Engineer: The target is a transcriptional regulator from Gammaproteobacteria.

Target sequence: MLSPAFVEIREALSQVPFVAHIETQDDYERALELMDQLVDDYDANRLLIEILAVSIERWEDQATEFSDFNAAVAETDRGIAVLKTMMVQHGLGVADLPELGSKGNVSKILNGAEGKKLTRKHMEALGKRFGVSPVLFF

Starting minibinder: SPEPTAFQVADEFLEALKEVADDSPDSKMAVRQARFARLQAGTEEEAQDVVKQTIRFIVVLRAR

Predicted structure:
Amino acid sequence: MLSPAFVEIREALSQVPFVAHIETQDDYERALELMDQLVDDYDANRLLIEILAVSIERWEDQATEFSDFNAAVAETDRGIAVLKTMMVQHGLGVADLPELGSKGNVSKILNGAEGKKLTRKHMEALGKRFGVSPVLFF
Amino acid sequence: SPEPTAFQVADEFLEALKEVADDSPDSKMAVRQARFARLQAGTEEEAQDVVKQTIRFIVVLRAR
């Protein structure tokens, strides 16, 4: 026998089933609109945001619309992504990173050529240079 | 002076993501996911994960 609180929850969810389970593009769009409203008062809406976020995430992970983007993101090497982004933000080219070696070596690291990767030593030097934790490059 | 916190770094890259993003569904999803992850982050480690994911979005969107 369900307590009154769970009966009320069951009845409320029947009115807005997309909160727990998104089945259509229309459901997804409604979920996104609701999320935009809920995040205006995060503390009051925390539990509902957490439930809704799971449903939205499940849809986005499965939807064909996002499959190419999701794959590209998943294949992106985290340390190289951080390095590339920092280089753009600071206007740096391959010649501006002597702590990583020659211009050719930096280029190979950025492109993943010949199996070249950032070493621990590189990550420490980059953390110092950019004023961030080297953990960001792992 | 001390390193910026991962929260400060995450806020910085969230703004960079918004600058790269356009009106495409992929951009809207990336910005929303990054904003939500930032709102949920309560520890330095969680904020570092937010930075990581946000930067992956930036790189993929810039490459398009």
């Amino acid at each position: 026998m369900l307590s009154p609180a769970f009966v009320e929850i069951r009845e409320a969810l029947s009115q807005v089933p997309f909160v727990a389970h998104i089945e259509t593009q229309d459901d997804y769009e409604r979920a996104l609109e609701l999320m935009d409203q809920l995040v205006d008062d995060y503390d009051a809406n925390r539990l509902l945001i957490e439930i809704l976020a799971v449903s939205i995430e499940r849809w986005e992970d499965q939807a064909t619309e996002f499959s190419d983007f999701n794959a590209a993101v998943a294949e992106t090497d985290r340390g190289i992504a951080v390095l590339k982004t920092m280089m753009v933000q600071h206007g740096l080219g391959v010649a501006d990173l002597p702590e990583l070696g020659s211009k050719g070596n930096v280029s190979k690291i950025l492109n993943g050529a010949e199996g070249k990767k950032l070493t621990r030593k590189h990550m420490e030097a980059l953390g110092k240079r950019f004023g961030v934790s080297p953990v960001l490059f792992f | 002076s001390p390193e910026p916190t991962a929260f400060q770094v995450a806020d910085e890259f969230l703004e960079a993501l918004k600058e790269v993003a356009d009106d495409s569904p992929d951009s809207k999803m990336a910005v929303r996911q990054a904003r939500f992850a930032r709102l949920q982050a309560g520890t330095e480690e969680e904020a570092q994960d937010v930075v990581k994911q946000t930067i992956r979005f930036i790189v993929v969107l810039r490459a398009r």

Analyst: Every structure and outcome here reflects a computed prediction of the interface, not a laboratory measurement.

Engineer: What does Glu3→Asp do in the binder?

Analyst: Glu3 sits in a loop and only grazes the target's Gly131, Val132 and Ser133. The candidate comes out level in the prediction, so the starting design remains the incumbent. Asp3 brushes Gly131 alone, and there is probably little to lose by shortening such a peripheral side chain.

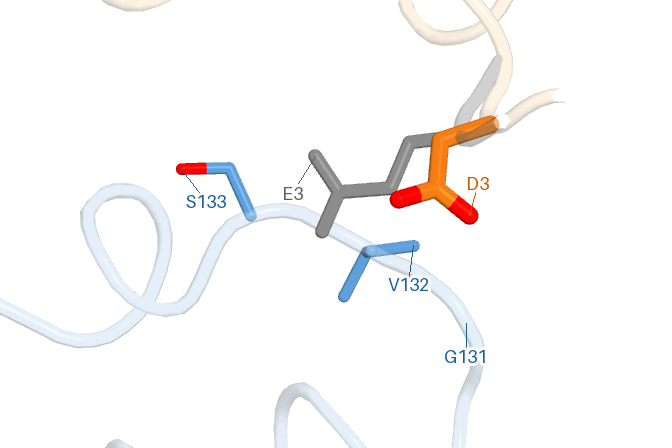
Glu3→Asp near target Gly131, Val132 and Ser133, with the old side chain gray, the new one orange and target residues blue. Dashes in these pictures mark polar contacts in a single prediction; the text follows the consensus of the predictions, so the two can differ.

Engineer: And Arg32→Leu, in the binder's second helix?

Analyst: Arg32 rests against target Leu32 and forms a salt bridge with target Glu60. The modelled interface deteriorates sharply, and arginine stays. The leucine trades both partners for target Met35 and Ile56. That exchange appears costly, even though binder Arg35 gains salt bridges to target Asp36 and Asp40.

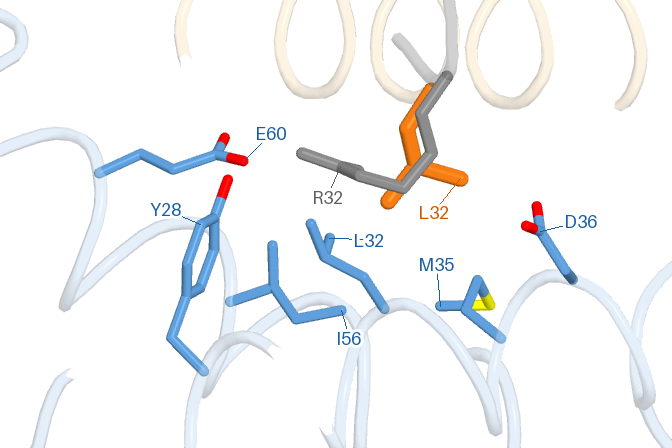
Arg32→Leu among target Leu32, Met35, Ile56 and Glu60.

Engineer: How about Met29→Trp, on the same helix?

Analyst: Met29 lies against the target's Glu60, Phe66 and Phe69. This candidate comes out far behind in the prediction and is dropped. The tryptophan cannot be placed with confidence, so crowding by its large rings is only a guess.

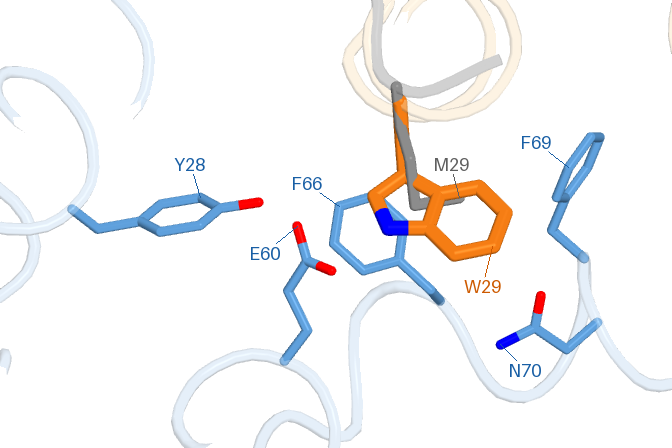
Met29→Trp beside target Glu60, Phe66 and Phe69.

Engineer: What happens with Arg32→Phe?

Analyst: Again this replaces the arginine that meets target Leu32 and Glu60. The modelled interface holds steady, leaving the incumbent in place. Phenylalanine keeps target Leu32 and adds Met35 and Ile56, while binder Lys28 and Arg35 form salt bridges to target Glu29 and Asp36, respectively. The original salt bridge therefore seems replaceable. Reaching target Leu32, which arginine and phenylalanine manage and leucine does not, may matter more.

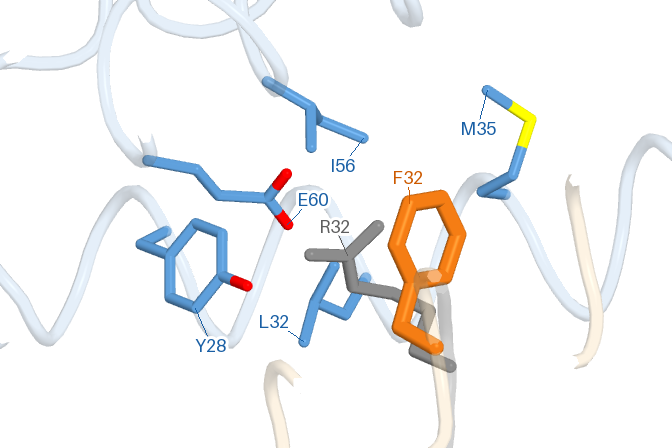
Arg32→Phe with target Leu32, Met35, Ile56 and Glu60.

Engineer: What about Asp26→Ile?

Analyst: Asp26, early in the second helix, touches target Phe69. The prediction is essentially unchanged, so aspartate stays. Isoleucine reaches target Phe66 as well, a reasonable nonpolar match that brings no evident benefit.

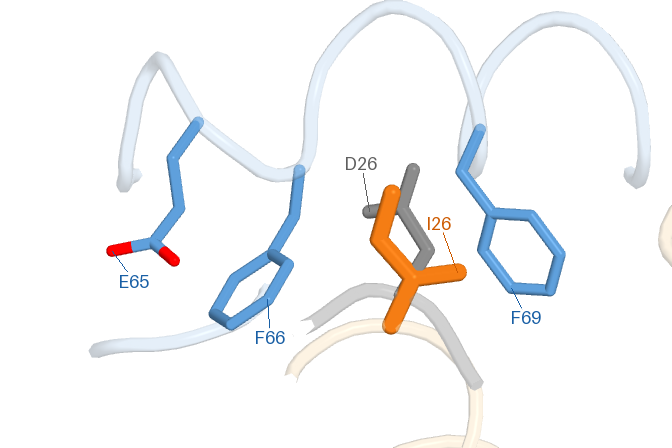
Asp26→Ile near target Glu65, Phe66 and Phe69.

Engineer: How does Met29→Tyr fare?

Analyst: It replaces the methionine nestled against target Glu60, Phe66 and Phe69. The modelled interaction gets weaker, and methionine is retained. Tyrosine keeps those partners and hydrogen-bonds to target Asn70, but binder Pro25 loses target Phe66. Taken with the tryptophan result, this suggests that the site accommodates a slim, flexible chain better than a bulky ring.

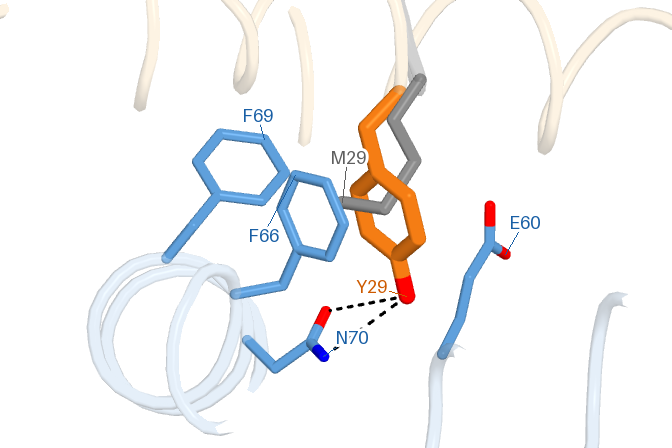
Met29→Tyr among target Glu60, Phe66, Phe69 and Asn70.

Engineer: And Phe36→Val, further along that helix?

Analyst: Phe36 contacts the target's Ile49 and Ala53. The candidate comes out ahead in the prediction and becomes the incumbent. Valine meets target Met35 instead, and binder Arg35 now leans on target Val39. A smaller nonpolar group may let this stretch of helix settle more comfortably.

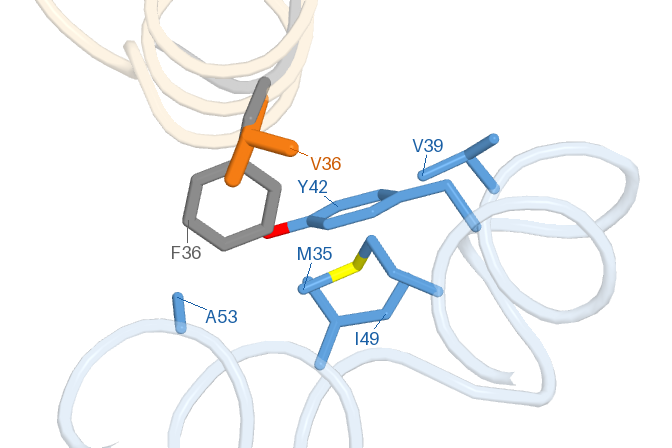
Phe36→Val with target Met35, Val39, Ile49 and Ala53.

Engineer: With Val36 carried forward, what does Arg35→Lys do?

Analyst: Arg35 has that contact with target Val39. The prediction shows a tie, so arginine remains. Lysine finds no stable partner on the target, which suggests the Val39 contact contributes little by itself.

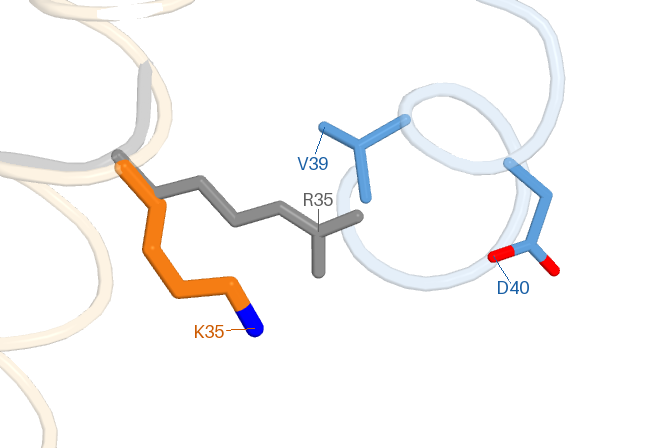
Arg35→Lys near target Val39 and Asp40.

Engineer: What comes of Asp26→Pro?

Analyst: The aspartate sits against target Phe69. The modelled interface neither improves nor deteriorates, and the incumbent stands. Proline also touches Phe69, and is probably tolerated because the first turn of a helix does not need the backbone hydrogen it lacks.

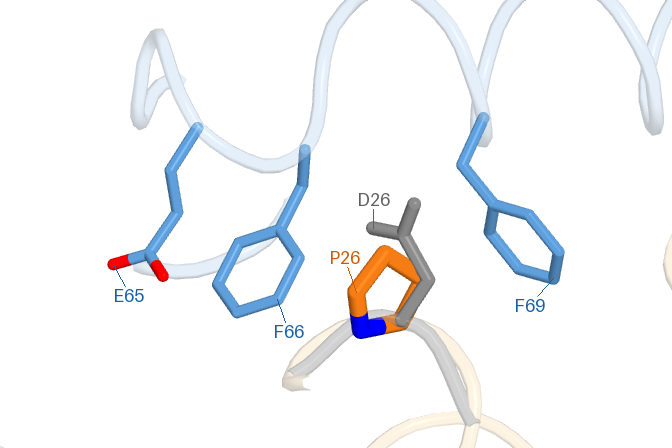
Asp26→Pro beside target Glu65, Phe66 and Phe69.

Engineer: And Gln53→Val, in the binder's third helix?

Analyst: Gln53 only skims target Val73. This candidate draws level in the prediction and is not adopted. Valine makes no lasting target contact, so the position seems marginal to the interface.

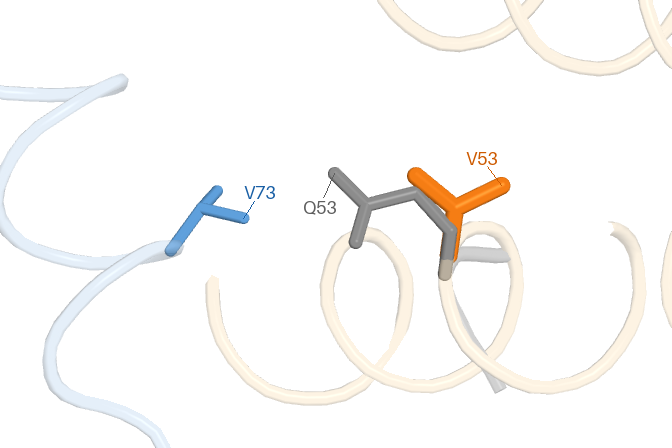
Gln53→Val near target Val73.

Engineer: How about Arg62→Glu?

Analyst: Near the end of the third helix, Arg62 lies against target Val88 and hydrogen-bonds to target Gln89. The modelled interface deteriorates, so arginine is kept. Glutamate holds neither partner, although binder Phe13 picks up Gln89. The likely problem is that glutamate is shorter and cannot donate a hydrogen bond as arginine does. The reversed charge may also contribute.

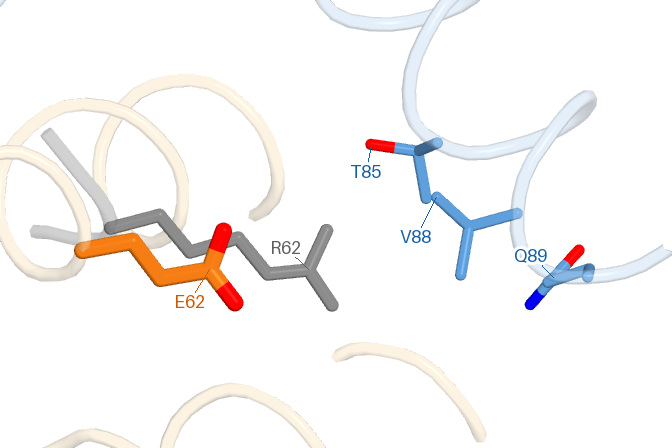
Arg62→Glu with target Thr85, Val88 and Gln89.

Engineer: What happens with Ile55→Ala?

Analyst: Ile55, midway along the third helix, presses on target Ala81 and Val82. The modelled interaction gets stronger, making this the incumbent. Alanine keeps both partners, and contacts appear elsewhere: binder Glu3 with target Gly131, binder Phe13 with target Val82, and binder Gln48 with target Val135. Less bulk here plausibly lets the surrounding surfaces draw closer.

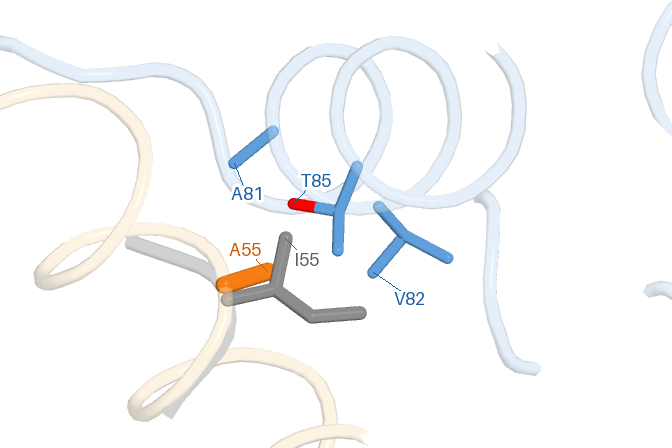
Ile55→Ala facing target Ala81, Val82 and Thr85.

Engineer: With Val36 and Ala55 in the binder, what about Gln48→Tyr?

Analyst: Gln48, earlier in the third helix, touches target Val135 and Leu136. Neither design leads in the prediction, so glutamine stays. Tyrosine extends to target Ser133 too, but the wider coverage apparently adds little.

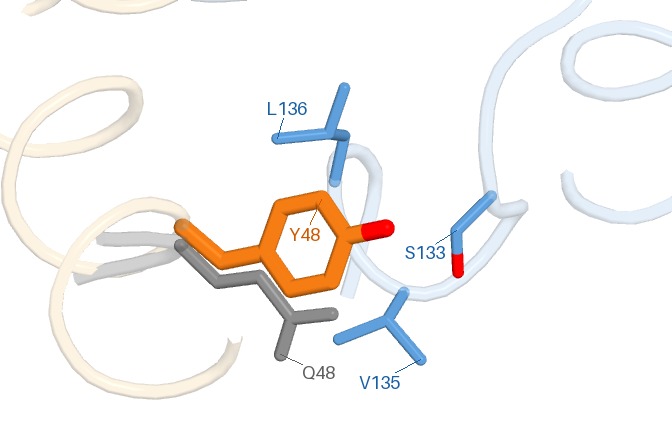
Gln48→Tyr beside target Ser133, Val135 and Leu136.

Engineer: How does Lys52→Trp compare, one turn along?

Analyst: Lys52 contacts target Arg78, despite their like charges, as well as Val82 and Leu136, and hydrogen-bonds to the backbone of target Val135. The modelled interaction is about as strong as before, and lysine remains. Tryptophan lies against target Arg78, Val135 and Leu136 and bonds to the Leu136 backbone. Relief of the charge repulsion may be offset by losses elsewhere, including binder Arg56's hydrogen bond to the backbone of target Val73.

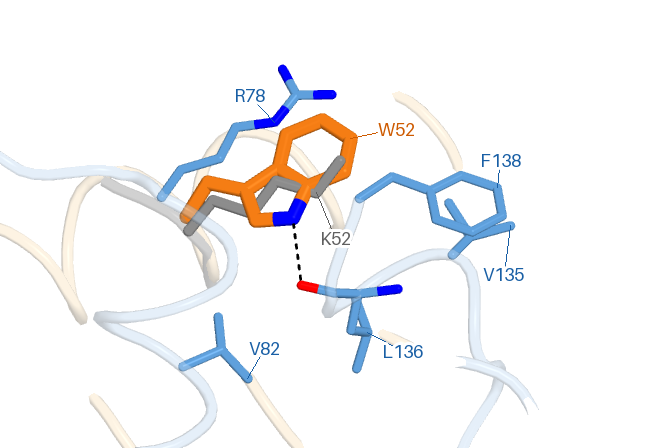
Lys52→Trp among target Arg78, Val82, Val135 and Leu136.

Engineer: And Ala55→Ser?

Analyst: The alanine sits against target Ala81 and Val82. The prediction hardly moves, so the incumbent keeps alanine. Serine preserves both contacts and adds a hydrogen bond to the Val82 backbone. Since alanine beats isoleucine and serine matches alanine, small size looks like the important property.

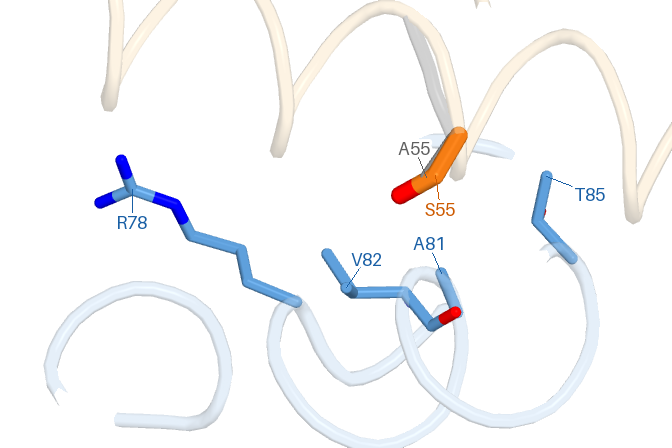
Ala55→Ser with target Arg78, Ala81, Val82 and Thr85.

Engineer: What does Pro25→Val do?

Analyst: Pro25, at the start of the second helix, meets target Glu65 and Phe66. The result is another predicted tie, and proline stays. Valine retains only Phe66, suggesting that the Glu65 contact is dispensable.

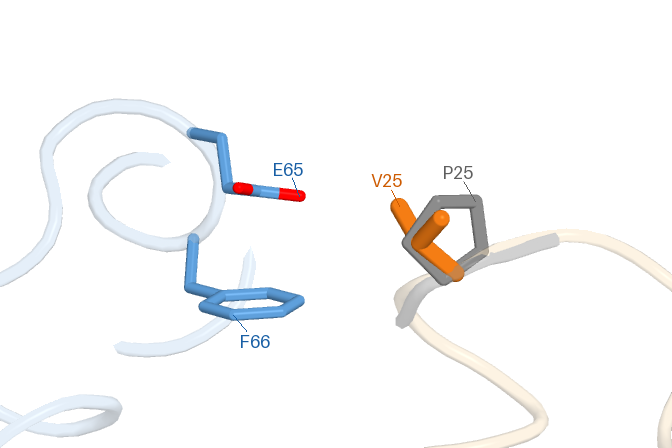
Pro25→Val near target Glu65 and Phe66.

Engineer: How about Val60→Glu in the binder?

Analyst: Val60, in the third helix, rests on target Phe69, Ala72 and Val73. The modelled interface fares about the same, so valine is retained. Glutamate gives up Phe69, keeps the other two and hydrogen-bonds to target Thr76, which binder Val59 no longer touches. The polar gain may balance the lost packing.

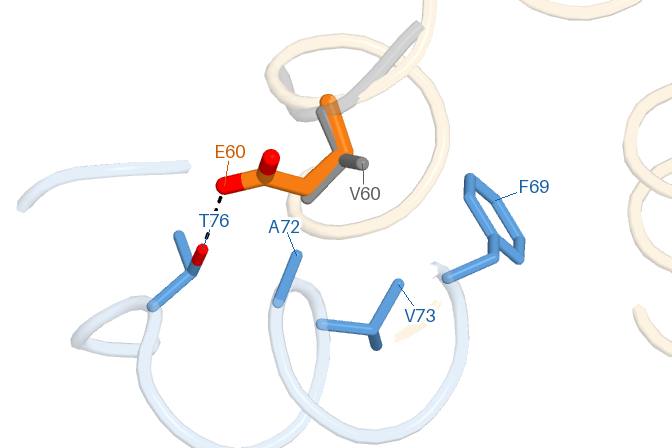
Val60→Glu among target Phe69, Ala72, Val73 and Thr76.

Engineer: Which design is best overall?

Analyst: The incumbent, carrying Phe36→Val/Ile55→Ala. It comes out far ahead of the starting design in the prediction, and its interface is modelled with confidence.

Final sequence: SPEPTAFQVADEFLEALKEVADDSPDSKMAVRQARVARLQAGTEEEAQDVVKQTARFIVVLRAR

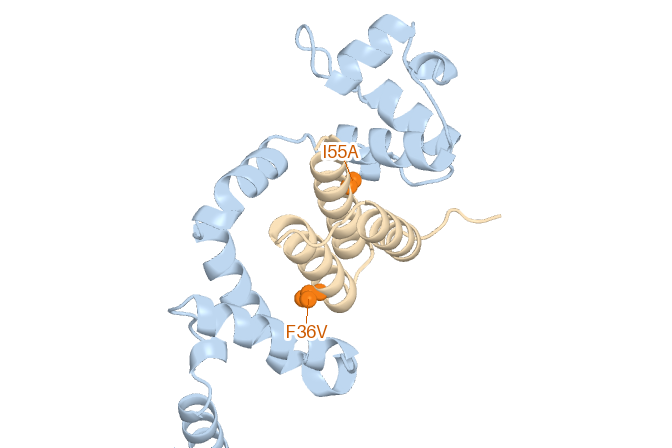
The whole final complex, with the target pale blue, the binder pale orange and the side chains from Phe36→Val/Ile55→Ala as orange spheres.

Engineer: So what does this target want from a binder?

Analyst: The predictions favor a largely nonpolar interface whose side chains are sized to fit. The target's Phe66, Phe69 and Val73 form a patch covered by binder Met29, Ala30, Phe57, Val60 and Leu61. The target helix from Ala81 to Gln89 meets binder Phe13, Ala55, Ile58, Val59 and Arg62. Polar links add to this packing, with binder Arg32 and Gln33 engaging target Glu60, and binder Arg56 bonding to the target backbone. Several of these positions are never varied, so their importance is inferred from contacts alone.

On the binder, the clearest predicted preferences are valine over phenylalanine at 36, a small residue such as alanine or serine at 55, and flexible methionine at 29. Position 32 does about equally well with arginine or phenylalanine, both of which reach target Leu32, and position 62 favors arginine over glutamate. Binder positions 3, 25, 26, 35, 48, 52, 53 and 60 tolerate the substitutions tried without benefiting.

The predictions argue against large aromatics at 29, leucine at 32, glutamate at 62, and the original bulk at 36 and 55. An extra contact or hydrogen bond is no guarantee of progress: both modelled gains come from making a side chain smaller.